# Substitutions in an antibody Fv against a helix-turn-helix protein

The target is a helix-turn-helix type 11 domain-containing protein from Prevotellaceae, or possibly one domain of it.

Target sequence: MELRNEIHRLNSLHRLIKMCNTGSPDELAHKLHISKRHLYNVLDDLRALGAKIDYSRSDYTFYYTNSFELHLVLII

Starting Fv, numbered sequentially along each chain: VH: EVQLVQSGAEVKKPGESLKISCKGSGYTNNAGSFGWVRQMPGKGLEWMGIIPLVNGDTRYSPSFQGQVTISADKSISTAYLQWSSLKASDTAMYYCARPSKEHPAYAFWGQGTLVTVSS VL: DIQMTQSPSSLSASVGDRVTITCRASQSIIDDLNWYQQKPGKAPKLLIYAADNLQSGVPSRFSGSGSGTDFTLTISSLQPEDFATYYCQQDYRYPFTFGQGTKVEVK

Structure prediction before any mutation:
Amino acid sequence: MELRNEIHRLNSLHRLIKMCNTGSPDELAHKLHISKRHLYNVLDDLRALGAKIDYSRSDYTFYYTNSFELHLVLII
Amino acid sequence: EVQLVQSGAEVKKPGESLKISCKGSGYTNNAGSFGWVRQMPGKGLEWMGIIPLVNGDTRYSPSFQGQVTISADKSISTAYLQWSSLKASDTAMYYCARPSKEHPAYAFWGQGTLVTVSS
Amino acid sequence: DIQMTQSPSSLSASVGDRVTITCRASQSIIDDLNWYQQKPGKAPKLLIYAADNLQSGVPSRFSGSGSGTDFTLTISSLQPEDFATYYCQQDYRYPFTFGQGTKVEVK
Repeated sequence: MELRNEIHRLNSLHRLIKMCNTGSPDELAHKLHISKRHLYNVLDDLRALGAKIDYSRSDYTFYYTNSFELHLVLII
Repeated sequence: EVQLVQSGAEVKKPGESLKISCKGSGYTNNAGSFGWVRQMPGKGLEWMGIIPLVNGDTRYSPSFQGQVTISADKSISTAYLQWSSLKASDTAMYYCARPSKEHPAYAFWGQGTLVTVSS
Repeated sequence: DIQMTQSPSSLSASVGDRVTITCRASQSIIDDLNWYQQKPGKAPKLLIYAADNLQSGVPSRFSGSGSGTDFTLTISSLQPEDFATYYCQQDYRYPFTFGQGTKVEVK
């Protein structure tokens, strides 16, 4: 249950970053129903998987600076 | 309230250039992306490409790569779709679309711009 | 590219019918599947995002299900305003391809 929720959260974060539509760190953490600390941990997880992520203060979004694609497989 | 307003219908001849626009409003803190979607007469929806406003890193469907140019003017929240030399096969309805703040699916759509290319 | 195949291409139904439309992805897209409705002369309208999430303002008779490669849009009791063309779309990986559409017509 908790692992499945984390996988869906990771995928949701990835899609928001890919579309440049995350909002500020506070807004994004609120959207995902997590703390900012947890948000930065998930962002670090994406970085460990090869993503390069920057934040735009003027556009209020995280975004990728490399060609990063996340592939997740759920086996139920 | 987010709105996408597209430029008006166009009637053109083959070989002419064209640039159509999509202006977004009502989107506070405005990053995000504009997508373009083609619909040929009587046909389905075709994803053409997307431009994120934060960095302009445009992505095209392979079917449209090199055939159109997608661009944006971030200062006026406006995306553009342009052809250097129109063909009769470019006759179609063209929609712009944007995600909502809550999810990446296209929650907001422009009214469409009809482009007619004929001799 | 991820190909999205809808089934059926068209169907005839009566008001009150339960309508089911399927969408198959050529590879796993997790739950990154959206459903849109389009009426003649109108822009598409988002119904369902991320496989099973109902967009705000969309009637509860619409529902989505599925994950991986096989997805379903269901209209539990068809209403007169539901005669339209329906499209699925994946937003998992560029290009964000649409299915070919399913036209729901009055019987």

Every structure here is computed, and every gain, loss or tie is an estimate rather than a measurement.

## The VH loops and CDR-L3

The first variant combines VH Pro99Ser and VH Ser100His in CDR-H3. The starting design, the incumbent for now, has no reliable pose, so neither original residue has a known partner. The pair comes out behind in the prediction and is dropped. It also lacks a reliable pose, leaving no contacts to explain the loss.

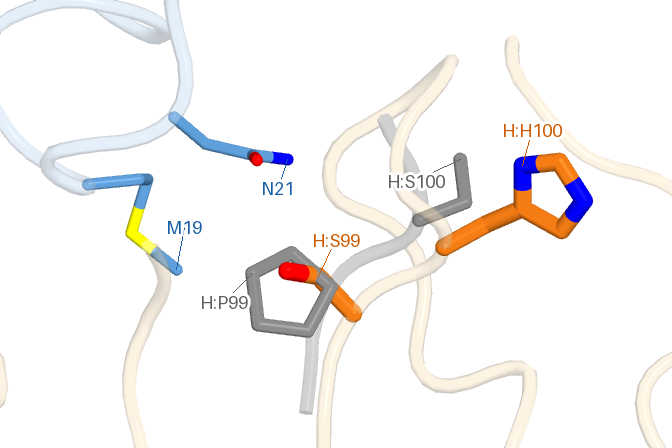
VH Pro99Ser and Ser100His with target Met19 and Asn21, showing old side chains in gray, new ones in orange and target residues in blue. Each close-up shows one of several predicted models, with close polar atoms joined by dashes; the text follows the consensus of the predictions, so the two can differ.

Next, VH Leu53Asn in CDR-H2 is paired with VL Tyr92Phe in CDR-L3, again at positions whose contacts are unknown. This variant is predicted to destabilize the complex. One change adds polarity and the other removes a hydroxyl, but with the pose still uncertain, neither can be singled out.

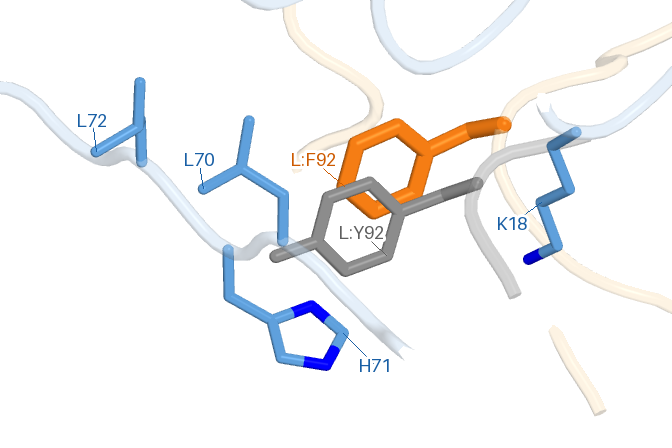
VL Tyr92Phe with target Lys18, Leu70, His71 and Leu72.

VH Ala31Phe puts an aromatic ring in CDR-H1, replacing a methyl group with no assignable partner. It comes out ahead in the prediction and becomes the incumbent. A credible pose now appears, with Phe31 grazing target loop residues Cys20, Asn21 and Asp59. Such light contact hardly explains the gain, though the ring may help the loop settle into one arrangement.

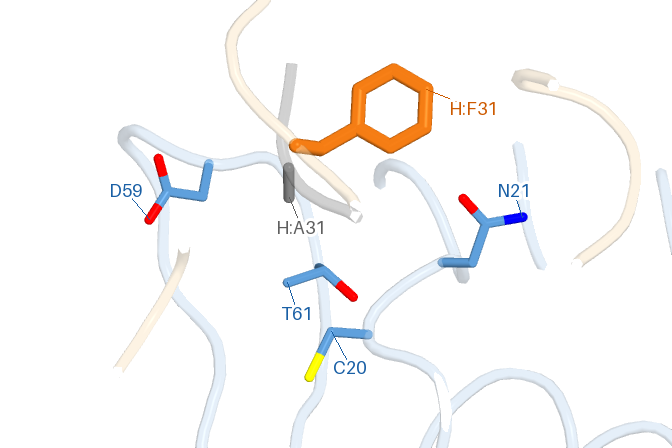
VH Ala31Phe with target Cys20, Asn21, Asp59 and Thr61.

## CDR-L3 and CDR-L1

VL Arg93Val replaces a CDR-L3 arginine that hydrogen-bonds to target His71 and lies against it. The prediction is essentially unchanged, so the incumbent stays. Valine keeps the packing and loses the bond, while VL Tyr92 gains contact with target Asn11, and VL Phe96 with target Lys18. Either the bond is worth little or the new contacts compensate.

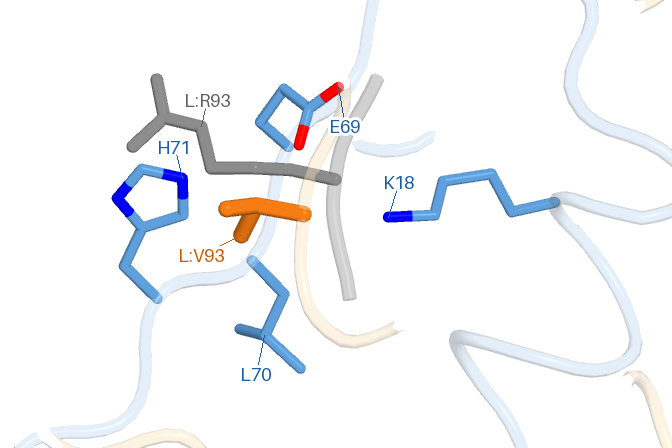
VL Arg93Val with target Lys18, Glu69, Leu70 and His71.

Next door, VL Tyr94 rests against target Lys18 and hydrogen-bonds to its backbone. VL Tyr94Phe, which removes only the hydroxyl, comes out level in the prediction and is not adopted. The ring still meets Lys18, suggesting that the hydrogen bond is dispensable. A bond that merely replaces one to water often contributes little.

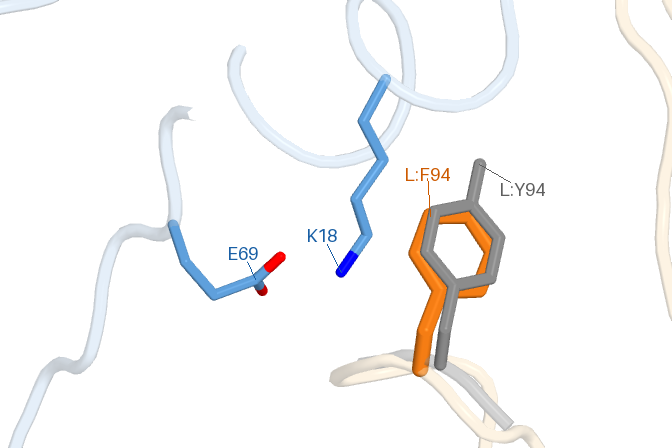
VL Tyr94Phe with target Lys18 and Glu69.

In CDR-L1, VL Asp31Glu lengthens a side chain that hydrogen-bonds to His8 on a target helix. The substitution is predicted to destabilize the complex, and the pose becomes uncertain. Since the charge is the same, geometry is the likely cause: an extra methylene may carry the carboxylate past its partner.

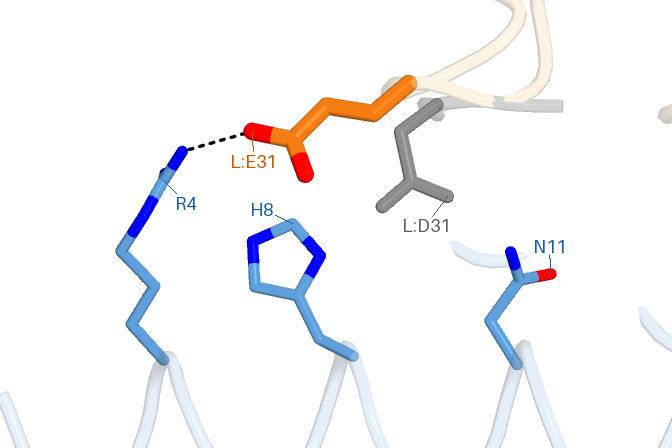
VL Asp31Glu with target Arg4, His8 and Asn11.

## Around target Lys18 to Asn21

VH Phe31Ile exchanges the ring that brushes target Cys20, Asn21 and Asp59 for an aliphatic side chain. It falls far behind in the prediction, with no dependable pose. Hydrophobicity alone evidently does not suffice. Isoleucine branches right beside the backbone, unlike phenylalanine or alanine, and may crowd this loop.

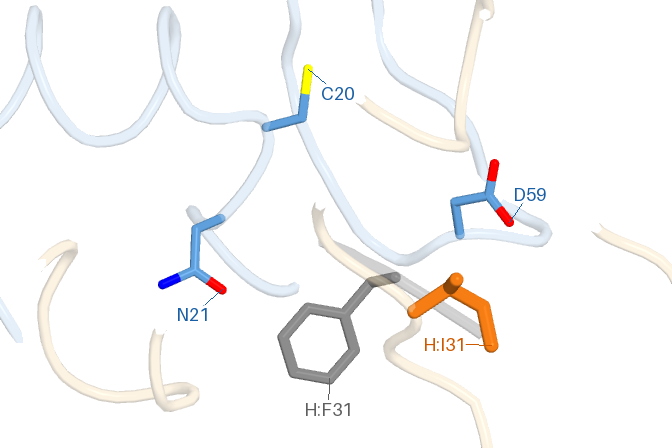
VH Phe31Ile with target Cys20, Asn21 and Asp59.

The next variant joins VH Ser100Val to VL Tyr94Arg. In the incumbent, the backbone of Ser100 hydrogen-bonds to target Asn21, and Tyr94 leans on target Lys18 and bonds to its backbone. Together the substitutions are predicted to destabilize the complex severely, and no clear pose remains. Arginine would bring positive charge beside a lysine, and valine could distort CDR-H3. Either or both may be responsible.

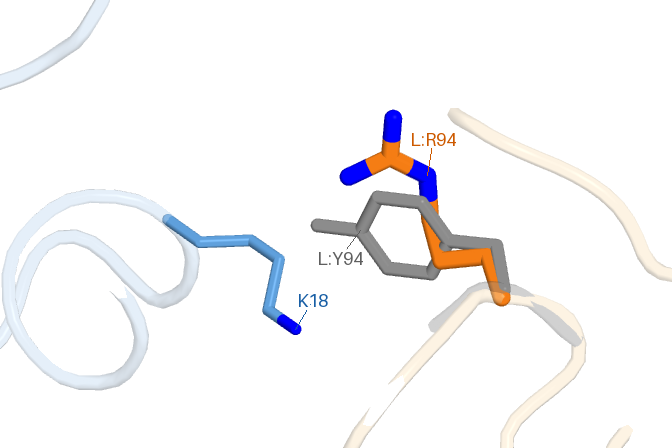
VL Tyr94Arg with target Lys18, the variant laid onto the incumbent's pose.

VH Pro104Arg alters a CDR-H3 proline that sits against Arg15 and Met19 on the target helix. The prediction puts this variant far behind and cannot place it with confidence. Proline offers a compact nonpolar surface and stiffens the loop. Arginine probably forfeits both advantages while bringing a like charge toward target Arg15.

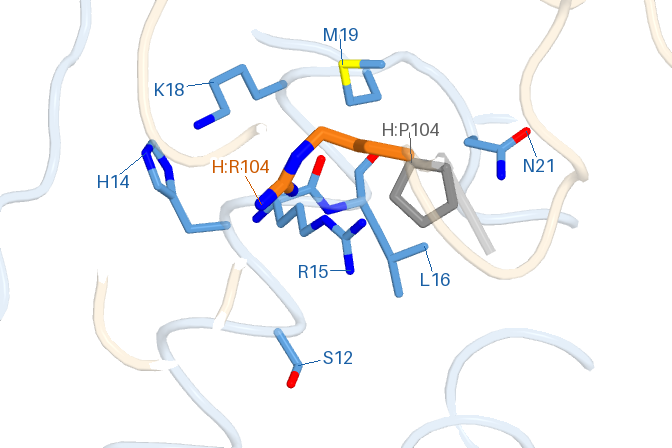
VH Pro104Arg, laid onto the incumbent's pose, with target residues including Arg15, Leu16, Lys18 and Met19.

VL Asp31Leu and VL Tyr94His come together, replacing the hydrogen-bond partner of target His8 and the ring against target Lys18. A large destabilization is predicted, and the pose is again unresolved. Leucine cannot make aspartate's bond, and histidine is a smaller, more polar ring than tyrosine. The result fits the sensitivity already seen at VL position 31, but does not separate the two changes.

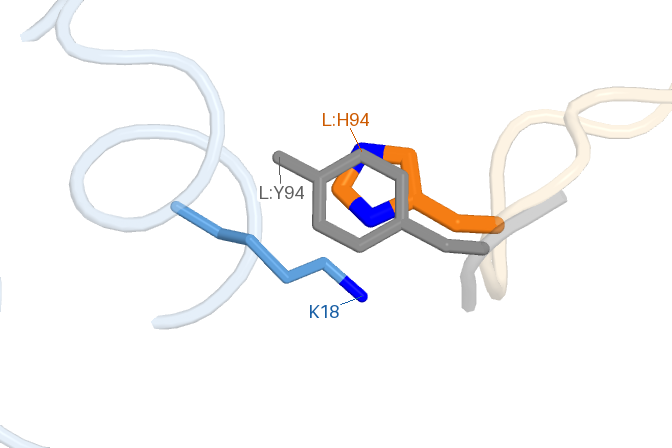
VL Tyr94His with target Lys18.

## CDR-H1 and its neighboring loops

VH Gly32Ala adds a methyl group where the main chain of CDR-H1 hydrogen-bonds to that of target Cys20. The variant comes out far behind in the prediction and has no trustworthy pose. Backbones must approach closely to bond, so there may be no room for a side chain. The loop may also need a conformation that only glycine adopts easily.

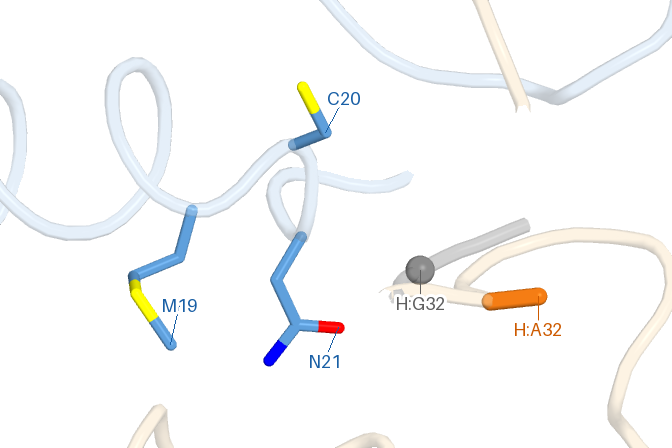
VH Gly32Ala with target Met19, Cys20 and Asn21.

VH Gly32Leu changes the same backbone partner of target Cys20, this time alongside VH Asn55Pro in CDR-H2, where asparagine skims target strand residues Tyr63 and Tyr64. The pair is predicted to destabilize the complex greatly, and the pose is lost. If alanine does not fit at position 32, leucine is unlikely to, so the result says little about proline.

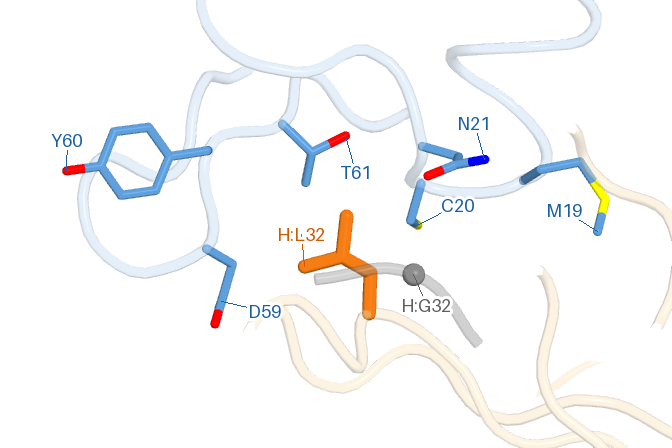
VH Gly32Leu with target residues including Cys20, Asn21, Asp59 and Thr61.

## The helix from target Ser12 to Met19

VH Ser33Tyr in CDR-H1 arrives with VH Ala105Ser in CDR-H3. Ser33 only just reaches target Met19, and Ala105 has no consistent partner. This variant is predicted to stabilize the complex, and both substitutions pass into the new incumbent. Tyr33 now packs against Met19, while Ser105 makes slight contact with target Arg15. Aromatic rings pair well with methionine, and a hydroxyl suits arginine, so either change could contribute.

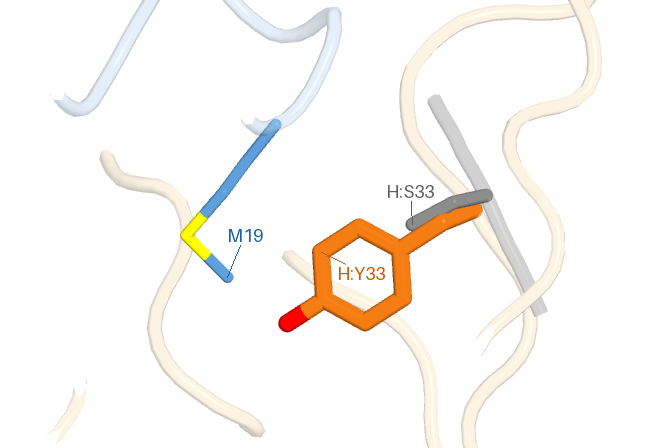
VH Ser33Tyr with target Met19.

In CDR-L2, VL Ala50Gln replaces a methyl group at the fringe of target Arg15. The prediction places it ahead, and it too is carried forward. Gln50 hydrogen-bonds to target Ser12 and Arg15, and VL Asp91 gains packing against target Met19. Glutamine's reach and its amide, both donor and acceptor, probably let it bridge polar residues a helical turn apart.

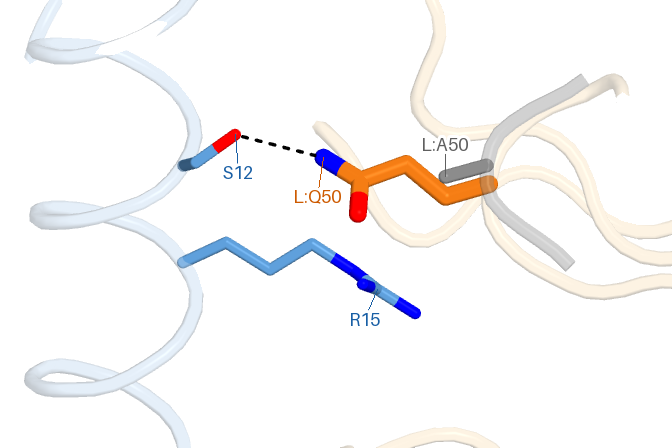
VL Ala50Gln with target Ser12 and Arg15.

## CDR-H1 and the base of CDR-H3

VH Phe31Ala restores the starting residue, and VH Tyr106Met accompanies it. Phe31 lightly touches target Cys20, Asn21 and Asp59, while Tyr106 has no lasting target contact. The combination comes out ahead in the prediction and becomes the incumbent. Ala31 packs against Asp59, but Met106 has no steady partner either, so any effect it has is probably indirect. The ring that helped earlier may be unnecessary now that other contacts hold the pose, although the reversion is not tested alone.

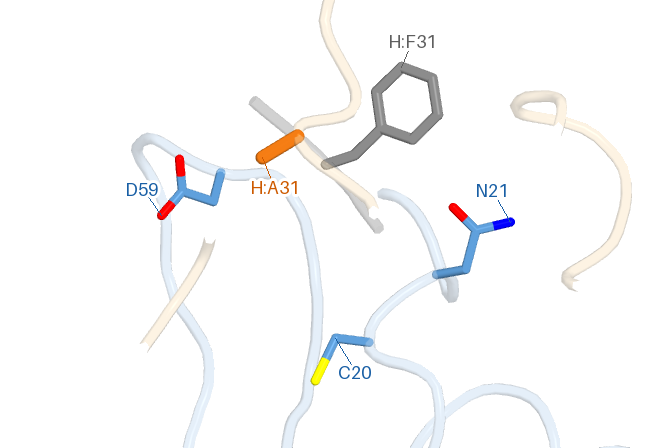
VH Phe31Ala with target Cys20, Asn21 and Asp59.

## The whole interface

This last variant is the best overall. It comes out far ahead of the start in the prediction and has a confidently modelled interface. It carries VH Ser33Tyr, Ala105Ser and Tyr106Met, together with VL Ala50Gln.

Final Fv: VH: EVQLVQSGAEVKKPGESLKISCKGSGYTNNAGYFGWVRQMPGKGLEWMGIIPLVNGDTRYSPSFQGQVTISADKSISTAYLQWSSLKASDTAMYYCARPSKEHPSMAFWGQGTLVTVSS VL: DIQMTQSPSSLSASVGDRVTITCRASQSIIDDLNWYQQKPGKAPKLLIYQADNLQSGVPSRFSGSGSGTDFTLTISSLQPEDFATYYCQQDYRYPFTFGQGTKVEVK

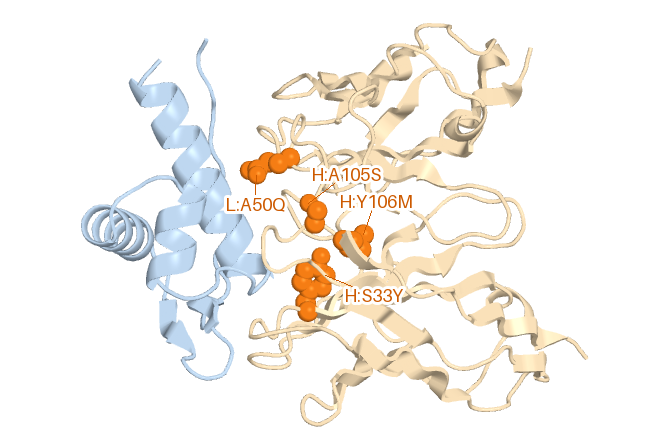
The final complex, with the target in pale blue, the Fv in pale orange and side chains that differ from the start as orange spheres.

The predictions favor a binder centered on target Arg15, Lys18 and Met19. Arg15 takes polar and acidic partners: hydrogen bonds from VL Gln50 and VH Ser105, and a salt bridge from VL Asp91. Met19 takes nonpolar rings, supplied by VH Tyr33, VH Pro104 and VL Phe96. Beside Lys18, tyrosine and phenylalanine serve about equally at VL position 94. Earlier along the target helix, His8 is best met by the short carboxylate of VL Asp31, and Asn11 bonds to VL Asp32.

The target loop at Cys20 and Asn21 appears to favor close backbone approach. Asn21 bonds to the main chain of VH Ser100 and His103, and glycine is preferred at VH position 32, although its earlier bond to Cys20 is not among the final contacts. Further out, VH Val54 packs against the target strand, and VH framework residue Lys74 forms a salt bridge with target Asp59. Target His71 accepts either arginine or valine at VL position 93.

The predictions argue against adding a side chain at VH position 32, placing isoleucine at VH position 31, or lengthening VL Asp31. They also disfavor arginine in place of VH Pro104 and, less certainly, VL Tyr94, where it would face the target's positively charged helix.